# Designing a minibinder against an EthD domain-containing protein

The target is an EthD domain-containing protein from Hyphomicrobiales, and the sequence used here may be one domain of it.

Target sequence: MIKITYTVFPRVDLDYRTAMRLWMEDHGALVVRHAESLRLVRYVQTPRGVFAAVEAAMARSRSIDPPHPLGLAELYWNSREELDFSFTDPVARNAYRELLEDEKRFAEWKLSSPWIGEERVVIGAEAR

The site spans helices and loops of the target. Val12, Tyr16, Val50, Ala52 and Leu111 offer nonpolar surface, while Arg17, Arg48 and Arg60 carry positive charge. One loop presents Asp65, Pro66, Pro67 and His68. The binder has 63 residues and meets this site with two helices and the loop between them.

Starting binder sequence: VKLTPEEEEELEELEDEYWAFEGRHNKRYLDRKRNPGVGGSSAEERDSIAEKFIEFSRRVRRR

Folding the sequences together gives this model.
């Protein structure tokens, strides 16, 4: 399977918990409504939890001070062809427009980063 | 494992402080990216908040 991985950051003018709710609840429901027209087969949100001490230690060990996201969104298609369909089909393109409009409510696009790839399973489930 | 009602309230306040810091940090980061002339790191404030969580956990475990 191929996926879009999207590190989602909150708007800097919003309360973090408000941005988290808008992303998880409202935006999540919107993705579900459009899943069929986009041909999505799996959608996963990994919201950031509170791990202040461990994350501070990781930042110190690397001498970094990065911005922190709301979490990670992962959108899955069965194939490259199905992903390509989602970017070309008029109904699917309208679904993307609605998703982008909704993102303006909570997302800091200047910090957020989407990319595309396939999972390479090193430990865990079967190698299919 | 089980927190008292007072401990639950304290944890909620710590988490509120943590999320408020995270918002300030992202704003500072974005501002510094556009105007790099002045810049304090958020690392000291981050470590201070992290220490509060460490101290809270120690108190809970001691009882």
């Amino acid at each position: 399977m191929i996926k879009i991985t999207y590190t989602v950051f909150p708007r800097v003018d919003l309360d973090y918990r408000t941005a988290m709710r808008l992303w998880m609840e409202d935006h999540g429901a919107l993705v579900v409504r459009h899943a069929e027209s986009l041909r999505l087969v799996r959608y996963v949100q990994t919201p950031r939890g509170v791990f202040a001490a461990v994350e501070a230690a990781m930042a110190r060990s690397r001498s970094i001070d990065p911005p922190h996201p709301l979490g990670l969104a992962e959108l899955y298609w069965n194939s490259r062809e199905e992903l390509d369909f989602s970017f070309t089909d008029p109904v699917a393109r309208n679904a993307y427009r609605e998703l982008l409009e909704d993102e303006k409510r909570f997302a800091e696009w200047k910090l957020s980063s989407p990319w595309i790839g396939e999972e390479r399973v090193v430990i865990g489930a079967e190698a299919r | 494992v089980k927190l008292t009602p007072e401990e639950e309230e304290e944890l909620e306040e710590l988490e509120d402080e943590y999320w408020a810091f995270e918002g300030r940090h992202n704003k500072r980061y974005l501002d510094r990216k556009r105007n790099p002339g002045v810049g304090g790191s958020s690392a000291e404030e981050r470590d201070s908040i992290a220490e509060k969580f460490i101290e809270f956990s120690r108190r809970v475990r001691r009882r």

All structures and binding effects described here are computed, and none is measured. Each variant is made from, and compared with, the best design so far, called the template.

## 1. Trp19 to Tyr and His25 to Gln

What follows from changing Trp19 to Tyr and His25 to Gln in the binder's first helix?

The modelled interaction gets stronger, and both changes enter the template. His25 rests against the target's Asp65 and Pro66 and hydrogen-bonds to the Pro66 backbone. Gln25 keeps that bond, adds bonds to the backbone and side chain of Asp65, and reaches His68. A flexible amide that both donates and accepts hydrogen bonds plausibly suits this loop. The binder's Arg46 also gains bonds to the Pro66 backbone and His68.

Tyr19, like the tryptophan, lies against the target's Tyr16 and Val50, but trades Gly49 for Arg17. Because the changes come together, neither can take the credit alone.

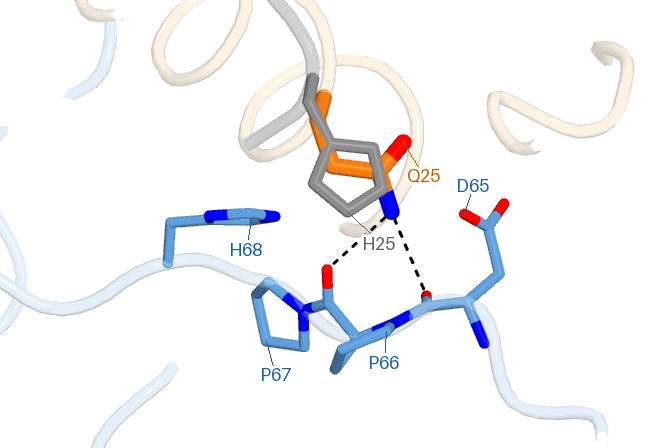
His25 to Gln, with the old side chain in gray, the new one in orange, and the target's Asp65, Pro66, Pro67 and His68 in blue. Here and below, any dashes link polar atoms that lie close in one sampled model; only those that persist from model to model count as bonds in the text.

## 2. Glu15 to Met

How does the design respond to Glu15 to Met in the first helix?

The predicted effect is neutral, so the template keeps Glu15. The glutamate forms a salt bridge with the target's Arg17 and touches Val50, whereas methionine retains only the Val50 contact. The binder's Glu12 now pairs with Arg17, which may compensate. Hydrogen bonds from the binder's Tyr18 to the target's Glu55 and from Glu22 to the target's His68 also disappear, with no evident net cost.

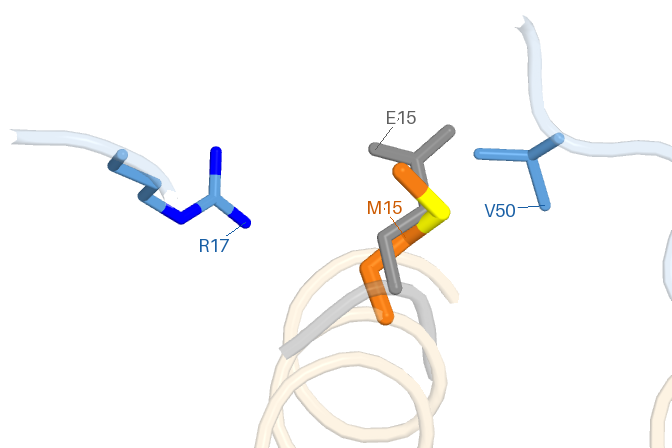
Glu15 to Met beside the target's Arg17 and Val50.

## 3. Asp16 to Thr and Ile54 to Val

What is the effect of Asp16 to Thr in the first helix together with Ile54 to Val in the second?

The modelled interaction stays about the same, and neither change is kept. Asp16's salt bridge to the target's Arg17 becomes a hydrogen bond from threonine, so the arginine still has a polar partner. Valine, one carbon smaller than isoleucine, only grazes the target's Ala53, where Ile54 sits in contact. Neither that salt bridge nor that packing appears essential.

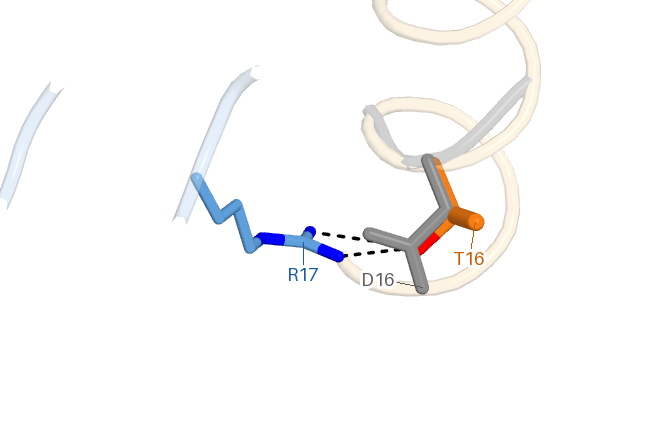
Asp16 to Thr beside the target's Arg17.

## 4. Arg46 to Lys and Phe53 to Tyr

Suppose the second helix changes Arg46 to Lys and Phe53 to Tyr. How does the variant fare?

The predicted effect is strongly negative, and the template stands. There, Arg46 lies against the target's Ala56, forms a salt bridge with Asp65, and hydrogen-bonds to His68 and the Pro66 backbone. The binder's Phe53 covers the target's Val50 and Ala52.

The variant cannot be placed reliably on the target, so any explanation rests on those old contacts. Lysine keeps the charge but lacks arginine's broad array of hydrogen-bond donors, and tyrosine brings a hydroxyl to a nonpolar patch. Either or both could be responsible.

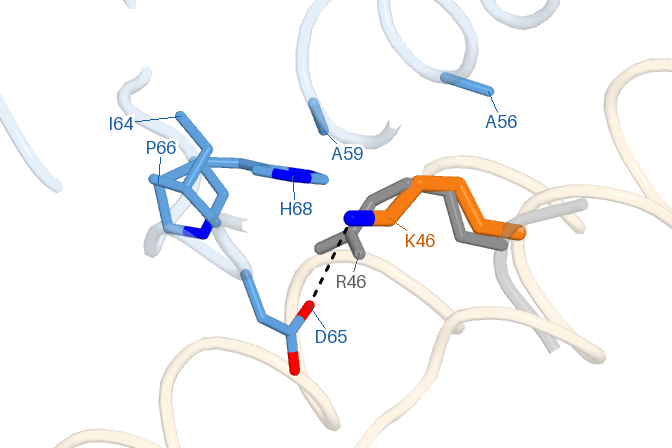
Arg46 to Lys with the target's Ala56, Ala59, Ile64, Asp65, Pro66 and His68.

## 5. Tyr19 to Arg and Ser41 to Thr

What happens with Tyr19 to Arg in the first helix and Ser41 to Thr in the binder's loop?

There is little predicted difference, and the template is retained. Tyr19 touches the target's Tyr16, Arg17 and Val50. Arg19 stays against Tyr16 and hydrogen-bonds to it and to the Arg48 backbone, but also brings its positive charge near that of Arg48. These gains and costs may cancel. Ser41 only brushes the target's Asp65, so little is given up when threonine makes no lasting contact.

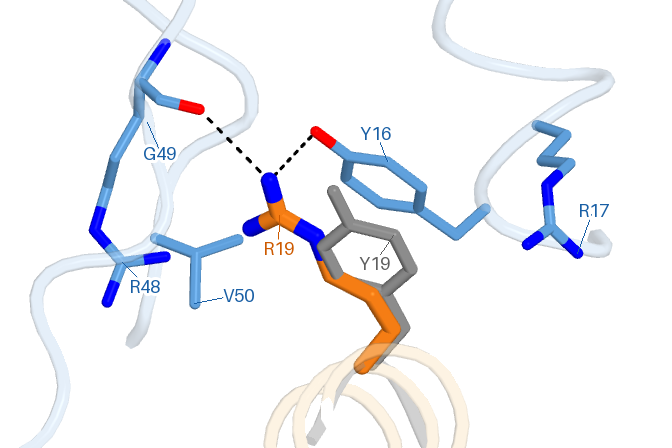
Tyr19 to Arg with the target's Tyr16, Arg17, Arg48, Gly49 and Val50.

## 6. Tyr18 to Arg

How does Tyr18 to Arg, in the first helix, affect the design?

The modelled interaction gets weaker, so Tyr18 stays. The tyrosine rests on the target's Val50 and Ala52 and hydrogen-bonds to Arg48 and Glu55. Arginine loses all of this and puts a positive charge close to Arg48. The binder's neighbouring Tyr19 also slips off Val50. Lost nonpolar contact and charge repulsion probably both contribute.

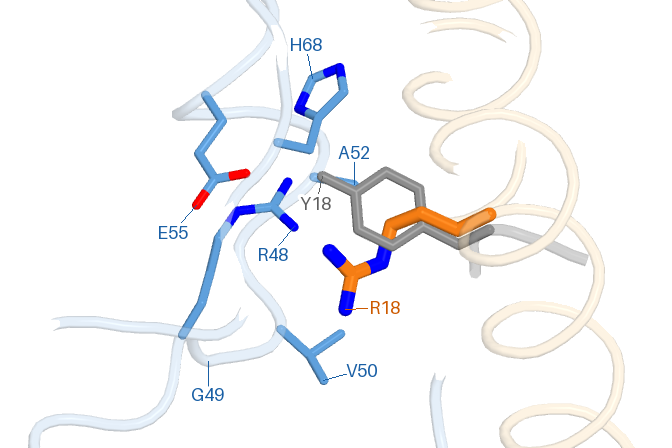
Tyr18 to Arg with the target's Arg48, Gly49, Val50, Ala52, Glu55 and His68.

## 7. Arg32 to Tyr and Ala50 to Arg

What comes of combining Arg32 to Tyr in the first helix with Ala50 to Arg in the second?

The modelled interaction gets much weaker, and both changes are dropped. In the template, Arg32 forms a salt bridge with the target's Asp65, and the binder's Ala50 sits against the target's Ala53. No dependable arrangement emerges for the variant. Tyrosine cannot supply the salt bridge, and a long, charged arginine may not fit where two alanines meet, but their effects cannot be separated.

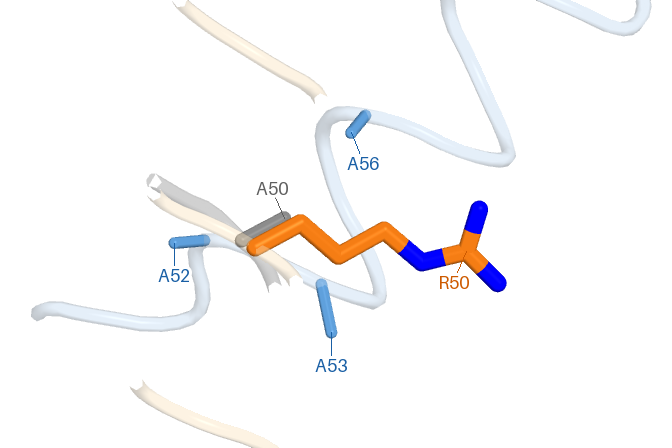
Ala50 to Arg with the target's Ala52, Ala53 and Ala56.

## 8. Glu9 to Ala, Glu22 to Tyr, Tyr29 to His and Ser42 to Gly

The first helix takes Glu9 to Ala, Glu22 to Tyr and Tyr29 to His, and the second takes Ser42 to Gly. What is the result?

The predicted effect is positive, and this variant becomes the template. Glu22 forms a salt bridge with the target's Arg48 and a hydrogen bond with His68, but lies near the negative Glu55. Tyr22 instead packs against Tyr16, Arg48 and His68, so a neutral ring may suit this mixture of charges and aromatic groups.

Tyr29 touches the target's Pro67 and Leu111, whereas His29 lies against Pro66 and Pro67 and bonds to the Asp65 backbone. Gly42 preserves the serine's backbone bond to Asp65, and binder position 9 has no stable contact in either form. Elsewhere, the binder's Phe21 meets His68 and its Arg46 loses the Asp65 salt bridge. The gain belongs to the set as a whole.

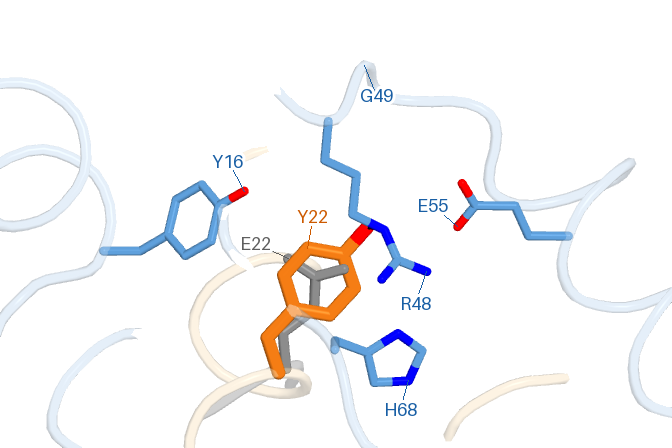
Glu22 to Tyr with the target's Tyr16, Arg48, Gly49, Glu55 and His68.

## 9. Gly23 to Ile and Gly37 to Ser

What do Gly23 to Ile in the first helix and Gly37 to Ser in the loop do?

They strengthen the modelled interaction, and both are carried forward. Gly23 hardly reaches the target's Val12, while isoleucine's branched side chain fits against Pro10, Val12 and Tyr16. Binder position 37 makes no persistent contact before or after. The new nonpolar packing is the likelier explanation, and replacing a glycine may also steady the helix, though neither change is tested alone.

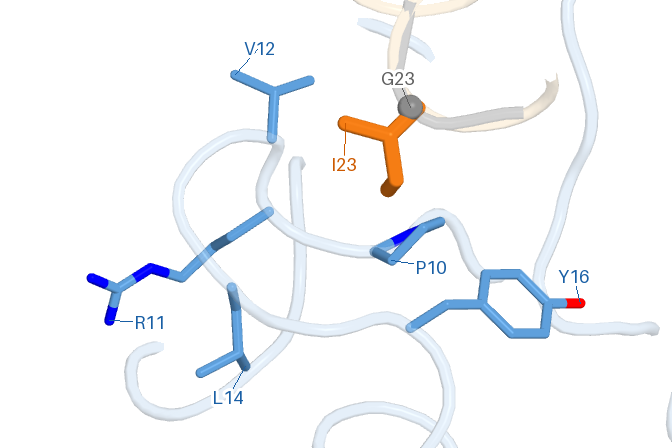
Gly23 to Ile with the target's Pro10, Arg11, Val12, Leu14 and Tyr16.

## 10. Ser48 to Ala

How does the design fare with Ser48 to Ala in the second helix?

The modelled interaction is essentially unchanged, and the template keeps Ser48. Neither side chain has a steady partner on the target. Alanine generally favors helices more than serine does, but no benefit from that shows here.

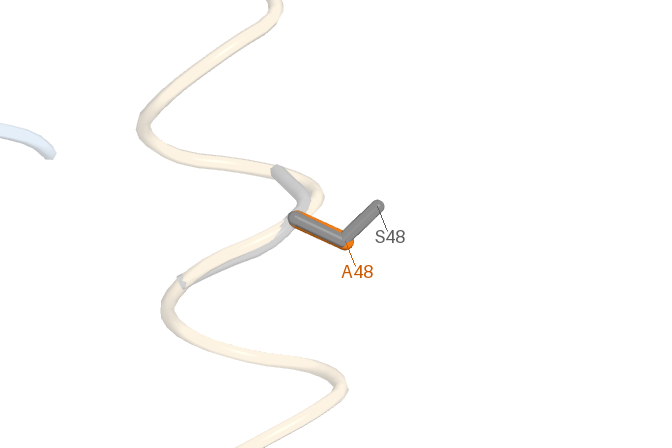
Ser48 to Ala, with no target residue near enough to be drawn.

## 11. Tyr18 to Leu

What follows when the first helix changes Tyr18 to Leu?

The predicted effect is positive, and Leu18 joins the template. By this stage Tyr18 touches the target's Val50 and Ala52 without its earlier hydrogen bonds. Leucine touches only Ala52, and other contacts lapse, including that of the binder's Tyr19 with Val50. The contacts therefore do not explain the gain. Since arginine does worse than tyrosine in variant 6, one possibility is that this position prefers a compact, uncharged side chain.

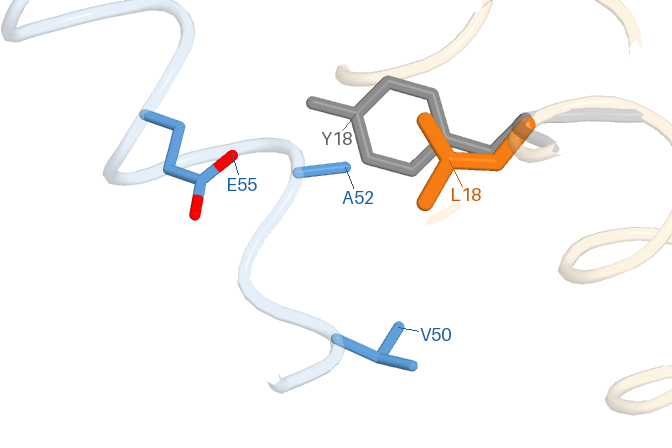
Tyr18 to Leu with the target's Val50, Ala52 and Glu55.

## 12. Phe53 to Ile

What is the effect of Phe53 to Ile in the second helix?

This change weakens the modelled interaction and is not kept. Phenylalanine spans the target's Val50 and Ala52, while isoleucine only skims Ala52. The binder's Ala50 gains contact with Ala52, but its Phe21 leaves the target's His68. Being nonpolar is apparently not enough at binder position 53, where the reach of the ring seems to matter.

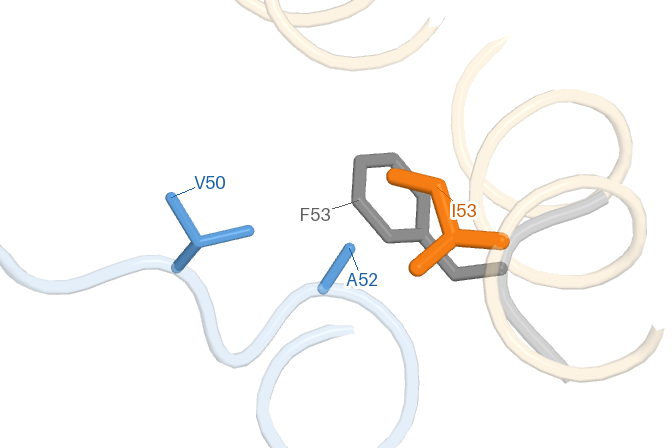
Phe53 to Ile beside the target's Val50 and Ala52.

## 13. Ile23 to Ser, Lys33 to Val, Arg46 to Lys and Phe53 to Arg

Take Ile23 to Ser and Lys33 to Val in the first helix, with Arg46 to Lys and Phe53 to Arg in the second. What happens?

The predicted effect is large and negative, so the template stays. Ser23 keeps only a faint touch on the target's Val12 in place of isoleucine's packing. Lys46 loses arginine's contacts with the target's Ala56, Ala59 and Ile64 backbone, and Arg53 leaves the target's Val50 and Ala52. Val33, like the lysine before it, merely grazes the target's Lys110 and Leu111. Loosening several patches at once probably explains the size of the loss, though each change's share is unknown.

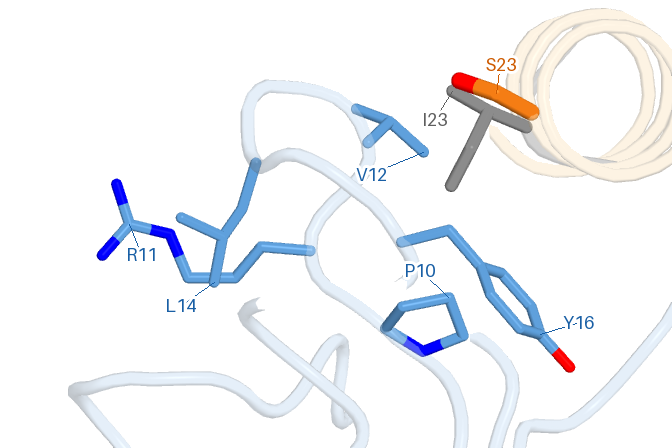
Ile23 to Ser with the target's Pro10, Arg11, Val12, Leu14 and Tyr16.

## 14. Glu15 to Met, Gln25 to Phe, Asn26 to Arg and Leu30 to Ala

How do Glu15 to Met, Gln25 to Phe, Asn26 to Arg and Leu30 to Ala act together in the first helix?

The modelled interaction becomes far weaker, and none is adopted. With no trustworthy placement of the variant, only the template offers clues. Gln25 bonds to the target's Asp65 and Pro66, which a phenylalanine side chain cannot do. Asn26 bonds to the target's His68 backbone, where arginine may be too long. Leu30 touches the target's Val12, Glu108 and Leu111, probably beyond alanine's reach. Glu15 to Met is neutral in variant 2, so suspicion falls on the other three.

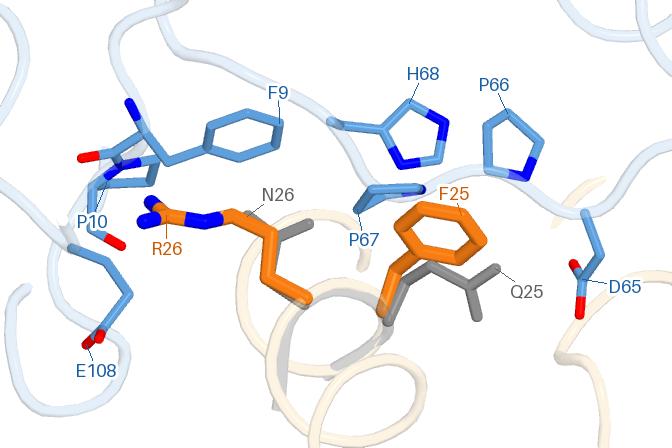
Gln25 to Phe and Asn26 to Arg, with the variant overlaid on the template's pose, beside the target's Phe9, Pro10, Asp65, Pro66, Pro67, His68 and Glu108.

## 15. Asp16 to Gly, Asn26 to Leu, Asp47 to Ser and Ile54 to Tyr

What results from Asp16 to Gly and Asn26 to Leu in the first helix, plus Asp47 to Ser and Ile54 to Tyr in the second?

The predicted effect is sharply negative, leaving the template as it is. The variant's position on the target is uncertain, so its contacts are unknown. The changes remove the aspartates that pair with the target's Arg17 and Arg60, along with the amide of Asn26, the partner of the target's His68 backbone. Glycine may also loosen the helix, and Tyr54 may crowd the target's Ala53. No single cause can be picked out.

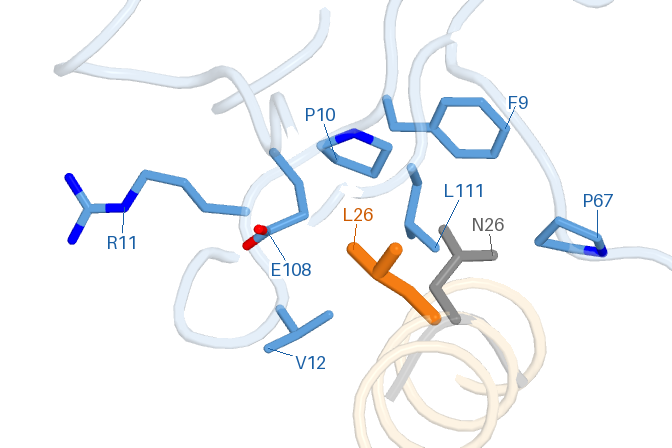
Asn26 to Leu, with the variant overlaid on the template's pose, beside the target's Phe9, Pro10, Arg11, Val12, Pro67, Glu108 and Leu111.

## 16. Glu13 to Arg and Gly40 to Val

How does the design respond to Glu13 to Arg in the first helix and Gly40 to Val in the loop?

The modelled interaction holds roughly level, and the template is kept. Binder position 13 has no regular target contact with either charge, and position 40 only brushes the target's Asp65 either way. Nearby bonds rearrange: the binder's Gln25 and Ser41 lose hydrogen bonds to Asp65, and Gln25 another to the target's Pro66. Meanwhile Asp65 gains a bond from the binder's Ala43 backbone and a salt bridge from Arg46, which may balance the losses.

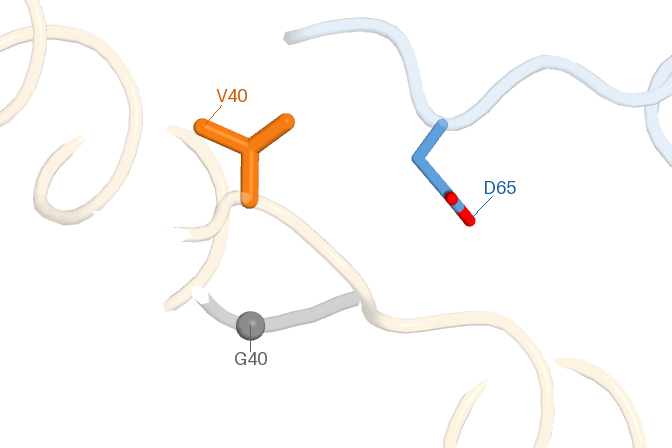
Gly40 to Val beside the target's Asp65, with the template overlaid on the variant's pose.

## 17. Tyr19 to Met and Asn26 to Tyr

What happens with Tyr19 to Met and Asn26 to Tyr, both in the first helix?

The modelled interaction gets much weaker, and the variant is set aside. Met19 preserves the contacts with the target's Tyr16 and Arg17. Tyr26 lies against the target's Phe9, Val12, Glu108 and Leu111, but gives up asparagine's packing and backbone hydrogen bond at His68. The binder's Ile23 and Leu30 both lose Val12, suggesting that the ring displaces its neighbours. Position 26 is thus the likelier cause, although it is not changed alone.

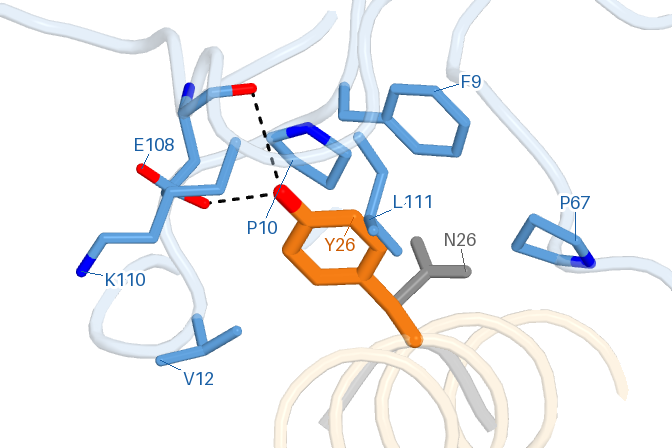
Asn26 to Tyr with the target's Phe9, Pro10, Val12, Pro67, Glu108, Lys110 and Leu111.

## The resulting design

The best design is variant 11. Its modelled interaction is far stronger than that of the starting binder, and its interface is predicted with confidence. It carries Glu9 to Ala, Tyr18 to Leu, Trp19 to Tyr, Glu22 to Tyr, Gly23 to Ile, His25 to Gln, Tyr29 to His, Gly37 to Ser and Ser42 to Gly.

Final binder sequence: VKLTPEEEAELEELEDELYAFYIRQNKRHLDRKRNPSVGGSGAEERDSIAEKFIEFSRRVRRR

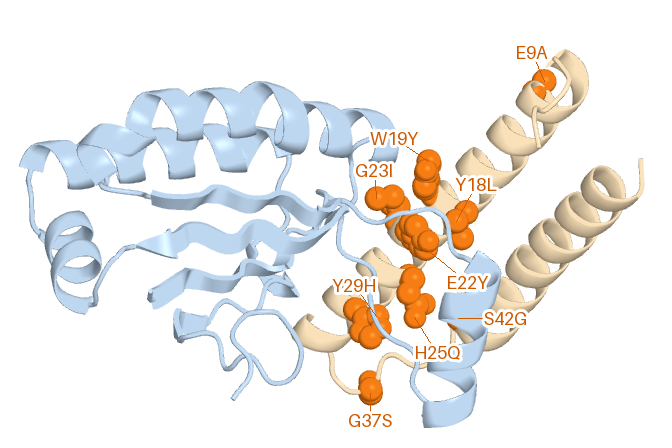
The final complex, with the target in pale blue, the binder in pale orange, and side chains that differ from the start as orange spheres.

## What this target wants from a binder

The predictions favor nonpolar side chains sized to their patches. Single changes support leucine at binder position 18 and phenylalanine at 53, near the target's Val50 and Ala52. Combined changes support tyrosine at 22, against the target's Tyr16, Arg48 and His68, and isoleucine at 23, against Pro10, Val12 and Tyr16. The binder's Leu30 extends this packing to the target's Leu111.

Along the target's loop from Ile64 to His68, the predictions favor side chains that hydrogen-bond to its backbone: Gln25, Asn26, His29 and Arg46, though all this evidence comes from grouped changes. Binder positions 13, 15, 40, 41 and 48 appear more forgiving.

The predictions disfavor arginine at binder position 18 and isoleucine at 53. Less certainly, they also argue against replacing Asn26, exchanging Arg46 for lysine, or putting a long, charged side chain in place of the binder's Ala50.